The surface this antibody Fv covers is a β-hairpin and the helix beside it on YhcF, a GntR-family DNA-binding transcriptional regulator from Bacillota. Every structure and binding effect described here is inferred by computation, and none is observed.

Target sequence: MKIEFDERTPIYIQIMDIIKRDIVTKKLKGGDKLPSVREMAESLKVNPNTVQRAYQELERENVTYTQRGMGTFITENTEKLASLKKEMAKEIIESFVTGMRSLGFNSNEILEIIKEYLKKEVN

Starting design: VH: EVQLVQSGAEVKKPGSSVKVSCKASGGTSKNYVISWVRQAPGQGLEWMGGYSSRFRVTNYAQKFQGRVTITADESTSTAYMELSSLRSEDTAVYYCARLIPIPSKRTGRKLDLMVYWGQGTLVTVSS VL: DIQMTQSPSSLSASVGDRVTITCRASQSIDYDLNWYQQKPGKAPKLLIYDADSLQSGVPSRFSGSGSGTDFTLTISSLQPEDFATYYCQQDFNEDFTFGQGTKLEIK

Modelled complex:
């Protein structure tokens, strides 16, 4: 599957986001091994240094753990994994509300729009 | 302190297999990493692969992929390396090494370092 | 694979000499370079890790330096027990690789 990167955000941040979304959606679970830097770079068609920076930042955030000679693994810290989902959801909600307010919607109008949208999706 | 004791020297025929053991005394039986390194006579060191008990995974050097199998028995604190389809160029001393996590003085990041080594096992492959 | 090339392959020196051994990586490995000493019939012994950190119990006459692709092991004043073979080893990625070794002999 082809991944298209947004030009406004550094590519390494977008790589981190891809991995975090896979964690939150349970495509990756605690203890799972990430592809090597080289494998990931080939898959995403990006410079290996960019992938390495993304992996280093994920480890700095304690999302992953590196064991030398073995690879990079998703943390087994369930508290960290749970907080990741909440952090990502908070960012989405804030962006949505900010965008709706910039178009002139008040809180009640936003609630009604969300309610009607969710009805159309059969819940 | 960890001590690693390996099985004794072996003489093998081409085409056969060898299984070298590495028994640990001291240290932890959980969350350890072991590596296997060989050295042909008069030659340098060659990493073959390793095993992580924490993640229950092995990783093999590309050169040995398909011929080497690394296993561990936690109940006896013993790791094993089996090399199949032996050739004369597999004649070497085979070492096990246990990796110890040591924080980098630069970054604080955990480094896994080959600190404790077994005494080596000579495997001779001859017709 | 990341290839590690040591220089020189061998050298002769006298007790009290300052000795420098170099190691070059085929790509940048940041600071992920370790040095080992091996005496005949013995297992290797870790001397330096993370390019320049001295392992516990290793004499201070040993030092390491470098980053990226070029690394150096220095022995400031050779002692009789330092005549051995020295190996660099990268642990940057999933596959460890060693240099071919540098044999340090008595002159």
């Amino acid at each position: 599957m082809k991944i298209e990167f947004d030009e406004r955000t550094p590519i390494y941040i977008q790589i981190m986001d891809i991995i975090k979304r896979d964690i939150v959606t349970k495509k990756l679970k605690g203890g799972d091994k990430l592809p090597s830097v080289r494998e990931m770079a080939e898959s995403l068609k990006v410079n290996p240094n960019t992938v390495q920076r993304a992996y280093q930042e994920l480890e700095r955030e304690n999302v992953t753990y590196t064991q030398r000679g073995m690879g990079t693994f998703i943390t087994e810290n369930t508290e960290k994994l749970a907080s990741l989902k909440k952090e990502m959801a908070k960012e989405i909600i804030e962006s949505f509300v900010t965008g709706m307010r910039s178009l002139g919607f008040n809180s009640n109008e936003i609630l009604e729009i969300i309610k009607e949208y969710l009805k159309k999706e059969v819940n | 302190e960890v001590q690693l004791v390996q099985s004794g020297a072996e003489v093998k025929k081409p085409g056969s297999s060898v299984k070298v053991s590495c028994k640990a005394s001291g240290g932890t039986s959980k969350n350890y990493v072991i590596s296997w390194v060989r050295q042909a006579p008069g030659q340098g060191l060659e990493w073959m692969g390793g095993y992580s008990s924490r993640f229950r995974v092995t990783n093999y050097a590309q050169k040995f992929q398909g011929r080497v199998t690394i296993t561990a028995d936690e109940s006896t604190s013993t790791a094993y390396m089996e090399l199949s389809s032996l050739r004369s160029e597999d004649t070497a001393v085979y070492y096990c090494a246990r990796l110890i996590p040591i924080p980098s003085k630069r970054t604080g990041r955990k480094l896994d370092l080959m600190v404790y080594w077994g005494q080596g096992t000579l495997v001779t492959v001859s017709s | 694979d990341i290839q590690m090339t040591q220089s020189p392959s061998s050298l002769s020196a006298s007790v009290g000499d300052r000795v420098t051994i170099t190691c070059r990586a085929s790509q940048s490995i940041d600071y992920d370079l370790n040095w080992y000493q091996q005496k005949p019939g013995k297992a290797p012994k870790l001397l330096i890790y993370d390019a320049d950190s001295l392992q516990s119990g290793v004499p201070s006459r040993f030092s390491g330096s470098g980053s990226g692709t070029d690394f150096t092991l220095t022995i400031s004043s050779l002692q009789p027990e330092d005549f051995a073979t020295y190996y660099c080893q990268q642990d940057f990625n999933e596959d460890f690789t060693f240099g071919q070794g540098t044999k340090l002999e008595i002159k």

Binder residues carry H: for the heavy chain or L: for the light, and target residues have no prefix. Numbering is sequential along each chain.

At the outset, CDR-H2 lies against the hairpin strands at Y65, Q67, M70 and F73. At the turn, R68 forms salt bridges with L:D32 and L:D91, while CDR-H3 reaches E59 on the helix. Each round is compared with the working design, the best so far.

Round 1 combines H:S52Y, H:F55L and L:D91P, and it ranks worse. The serine hydrogen-bonds to Q67, the phenylalanine rests on Y65, Q67 and F73, and the aspartate holds R68 through both charge and backbone. Proline cannot supply that charge, and tyrosine may crowd the serine's site, but the variant's placement is too uncertain to assign blame.

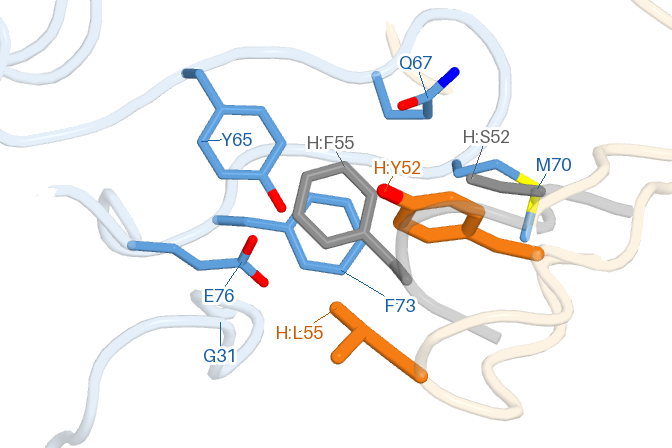
H:F55L and H:S52Y near Y65, Q67, M70 and F73, with old side chains gray, new ones orange and target residues blue. Throughout, dashed lines are the polar contacts of just the one model drawn; some don't hold up in repeat predictions, and the text doesn't count them.

In round 2, L:D30E leaves computed binding about level. The CDR-L1 aspartate only grazes Q56, whereas the longer glutamate hydrogen-bonds to it, and L:E94 adds a bond to the V37 backbone. Such bonds may merely replace bonds to water. The substitution is not kept.

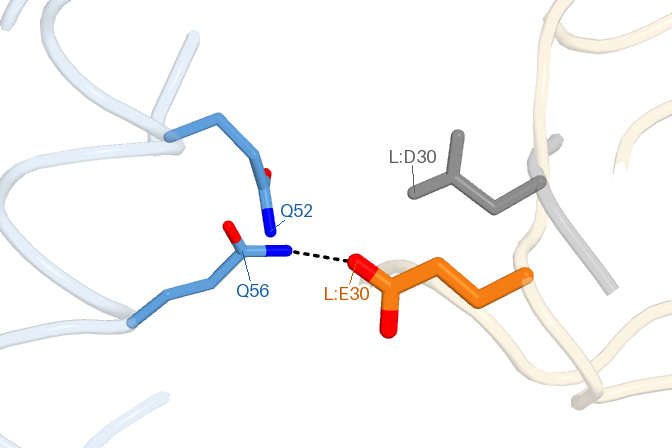
L:D30E with Q52 and Q56.

Round 3 brings H:V33D, H:F55I and L:F92E, for a predicted loss. The original side chains are all nonpolar, with the valine against Q67, H:F55 across the strands and L:F92 against Q52. Putting charges at packing sites could be costly, as could losing the H:F55 ring, though no reliable pose emerges to test either idea.

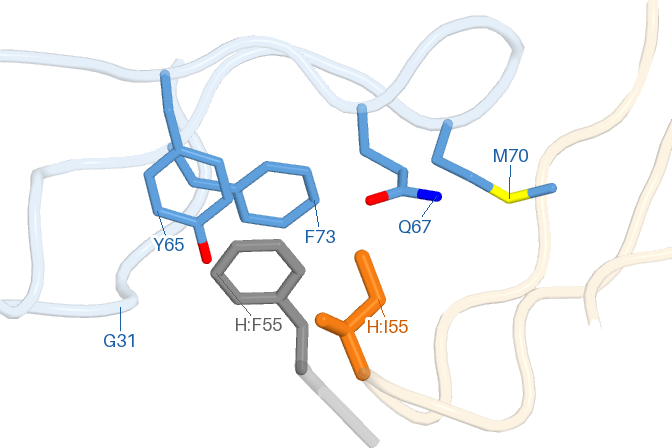
H:F55I with Y65, Q67, M70 and F73.

With H:S52T, H:F55L and H:V57S, round 4 scores below the working design. Threonine keeps a hydroxyl but adds a branch near Q67 and M70, while leucine and serine offer F73 less nonpolar surface than before. The pose is again unresolved. An aliphatic H:55 keeps recurring in these losses, but always alongside other changes.

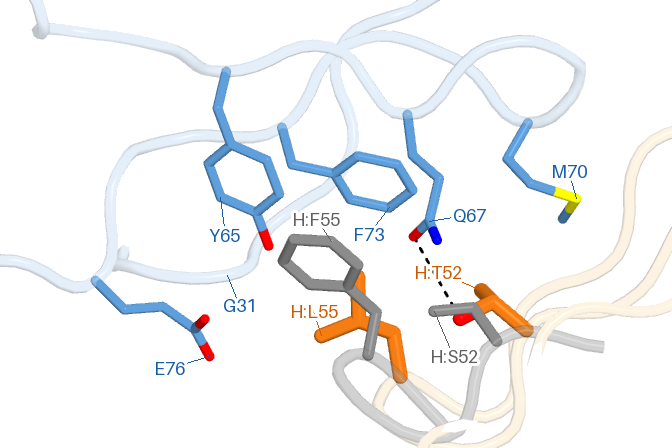
H:F55L and H:S52T with Y65, Q67, M70 and F73.

Round 5 makes the single substitution H:P101R, and computed binding goes up sharply. The CDR-H3 proline has no lasting contact with the target. Arginine lies against Y65 and hydrogen-bonds both to it and to the T66 backbone, while H:D112 now packs against Q67. A long side chain tipped with hydrogen-bond donors seems well suited to reaching this strand. The variant becomes the working design.

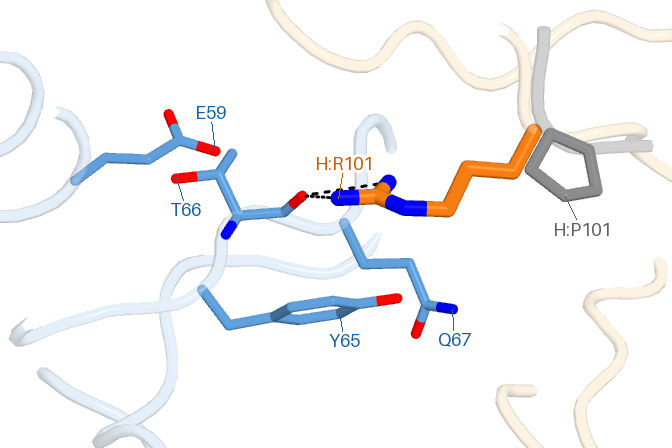
H:P101R with E59, Y65, T66 and Q67.

Round 6 tries H:G50D, H:F55Y and L:N93Q, which together rank far worse. H:G50 only brushes M70, and L:N93 does the same to G69, while H:F55 is surrounded by G31, Y65, Q67 and F73. Aspartate may find no room where glycine sits, and the tyrosine hydroxyl may fit poorly. Without a dependable pose, both remain conjectures.

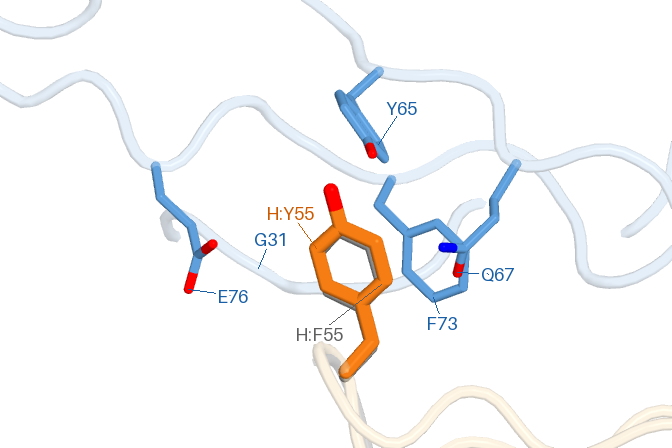
H:F55Y, laid onto the earlier design's pose, with G31, Y65, Q67 and F73.

In round 7, H:N31Y, H:R109L and L:F92Y yield a predicted gain. H:R109 pairs with E59 but also sits near the like charge of R68. Leucine removes that conflict and lies along the helix against Q56, E59 and R60, and H:R101 takes over the E59 salt bridge. L:Y92 keeps the packing on Q52, and H:31 makes no steady contact before or after. L:E94 regains a salt bridge to K33 and meets M70, though L:D91 stops packing on R68. The leucine is the likeliest contributor, but this round does not isolate it. All three substitutions are carried forward.

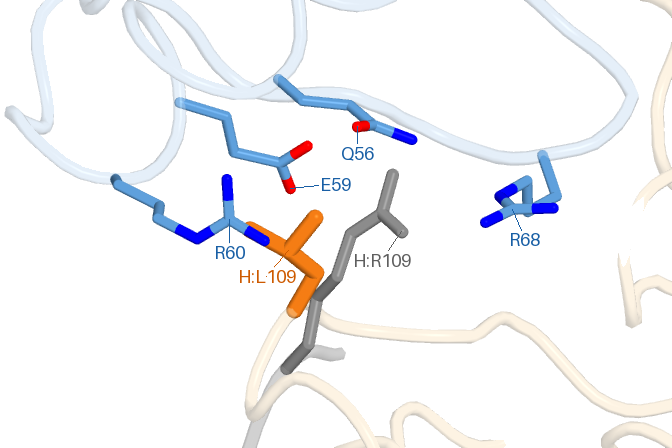
H:R109L with Q56, E59, R60 and R68.

H:N59I, alone in round 8, is predicted to diminish binding greatly. Both side chains pack against M70, but only asparagine hydrogen-bonds to the G69 backbone. Isolated in this way, the loss suggests that the turn needs a polar partner here and that nonpolar contact cannot stand in for it.

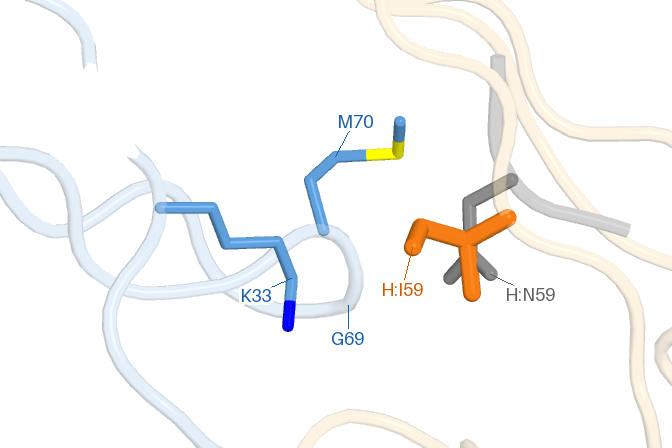
H:N59I with K33, G69 and M70.

Round 9 introduces H:L111T, L:N93S and L:D95E, and the variant scores above the working design. Old and new residues alike scarcely reach the target, with H:111 skimming R68, L:93 skimming G69 and L:95 making no steady contact. L:D91 recovers its packing on R68, but the contacts do little to explain the gain. All three are kept.

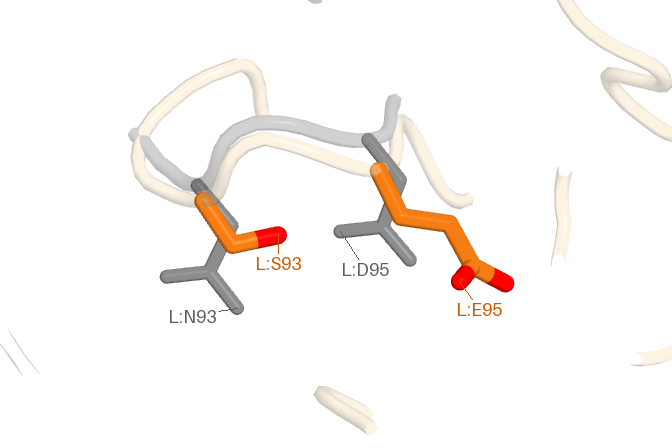
L:N93S and L:D95E, with no target residue close enough to be drawn.

Round 10 tests H:F55H, H:L99Y and H:L109I, and computed binding goes down. Histidine hydrogen-bonds to Y65 and stays against Y65 and F73, but gives up the phenylalanine's contacts with G31, Q67 and E76. Isoleucine retains E59 while losing Q56 and R60, and H:99 stays marginal near the turn. H:R101 also loses its E59 salt bridge and Y65 hydrogen bond. New interactions, including H:R54 with E76 and H:T111 with R68, apparently do not compensate.

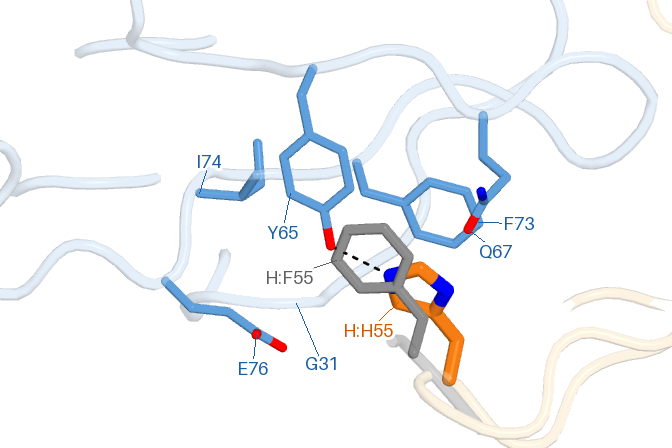
H:F55H with G31, Y65, Q67, F73 and E76.

For round 11 the substitutions are H:G50R, H:S52Y and H:R54P, and the predicted loss is large. Two small residues near M70 become bulky, the serine's bond to Q67 is put at risk, and proline replaces an arginine that packs and hydrogen-bonds with Y65. Crowding or a distorted CDR-H2 is plausible, but the complex cannot be modelled with confidence.

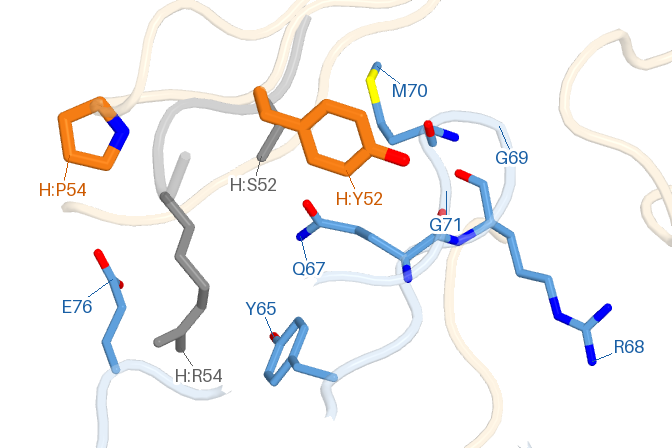
H:S52Y and H:R54P, laid onto the earlier design's pose, with Y65, Q67, M70 and E76.

Round 12 changes only H:L109Y, which ranks worse. Where leucine spans Q56, E59 and R60, tyrosine meets R60 alone. The H:T107 backbone bond to R60 and a hydrogen bond from L:Y92 to Q52 disappear, although H:V33 gains contact with M70 and H:R54 with E76. The rigid ring probably follows the helix surface less closely.

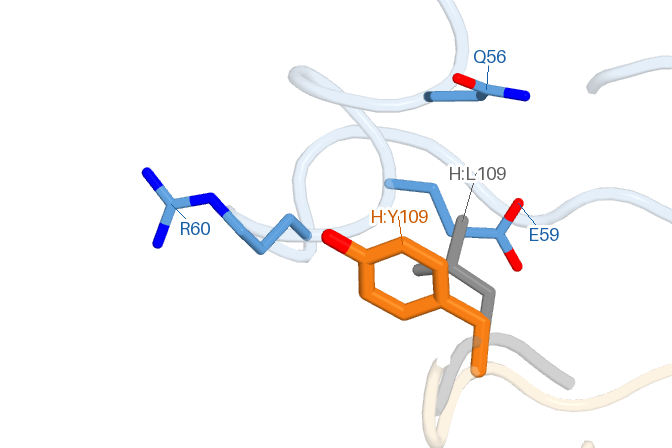
H:L109Y with Q56, E59 and R60.

Round 13 restores three starting residues through H:L109R, H:T111L and L:S93N, and it scores far below the working design. Arginine trades the helix packing for a salt bridge to E59 and again lies near R68. H:R101 loses E59, H:T107 loses R60 and H:F55 loses Q67, while H:R54 picks up E76. The other two positions still make only glancing contact.

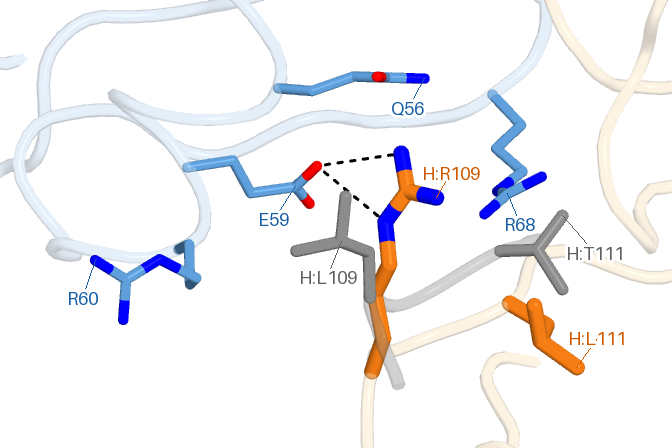
H:L109R and H:T111L with Q56, E59, R60 and R68.

In round 14, H:L109R by itself is predicted to diminish binding. The leucine's packing is gone, and arginine sits near R68, this time with no salt bridge to E59. The H:T107 and L:Y92 hydrogen bonds lapse as well, though H:R54 again pairs with E76. This supports a role for leucine in the gain of round 7. The steeper fall in round 13 suggests that H:T111, L:S93 or both also help.

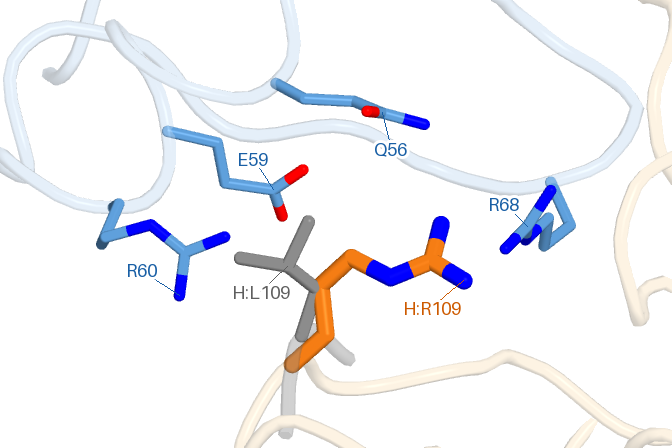
H:L109R with Q56, E59, R60 and R68.

Round 15 makes H:R54Q, and the variant ranks about the same. Arginine packs against Y65 and hydrogen-bonds to it, whereas glutamine bonds to Q67 instead. The position appears able to exchange one polar contact for another without needing a charge. The substitution is not adopted.

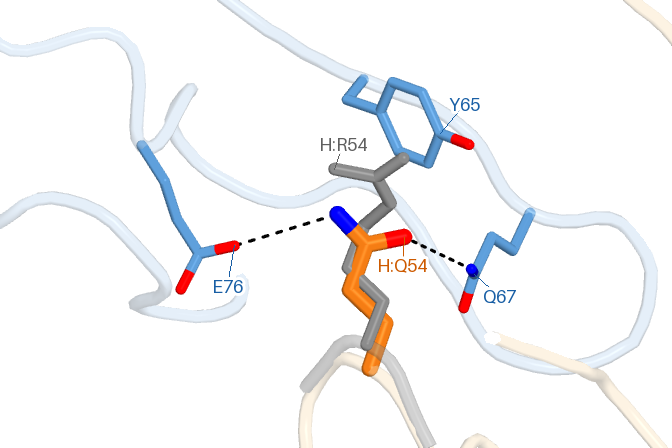
H:R54Q with Y65, Q67 and E76.

The best design overall is therefore that of round 9, carrying H:N31Y, H:P101R, H:R109L, H:L111T, L:F92Y, L:N93S and L:D95E. It ranks far better than the start, and its interface is predicted with confidence.

Final design: VH: EVQLVQSGAEVKKPGSSVKVSCKASGGTSKYYVISWVRQAPGQGLEWMGGYSSRFRVTNYAQKFQGRVTITADESTSTAYMELSSLRSEDTAVYYCARLIRIPSKRTGLKTDLMVYWGQGTLVTVSS VL: DIQMTQSPSSLSASVGDRVTITCRASQSIDYDLNWYQQKPGKAPKLLIYDADSLQSGVPSRFSGSGSGTDFTLTISSLQPEDFATYYCQQDYSEEFTFGQGTKLEIK

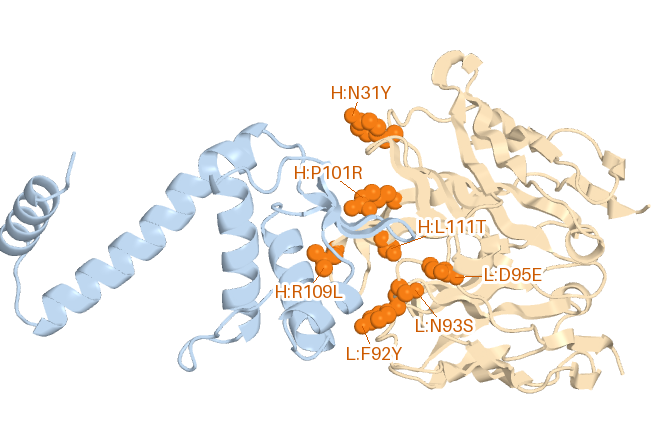
The whole final complex, with the target pale blue, the binder pale orange and side chains that differ from the start as orange spheres.

For this target, the predictions favor a binder that hydrogen-bonds to the hairpin backbone and packs closely along the helix. The clearest preferences are arginine at H:101 for Y65, T66 and E59, asparagine at H:59 for G69, and leucine at H:109 for Q56, E59 and R60. Around R68, the modelled interface relies on the aspartates L:D32, L:D91 and H:D112, with L:E94 pairing with K33 nearby. On less direct evidence, the predictions favor phenylalanine at H:55 against Y65 and F73, small residues at H:50 and H:52, and retaining H:T111 and L:S93 together. H:54 and L:30 tolerate the polar alternatives tried. The changes to avoid, by these computations, are a positive charge or an aromatic ring at H:109, a nonpolar side chain that forfeits the backbone bond at H:59, and several simultaneous changes to the CDR-H2 residues lining the hairpin.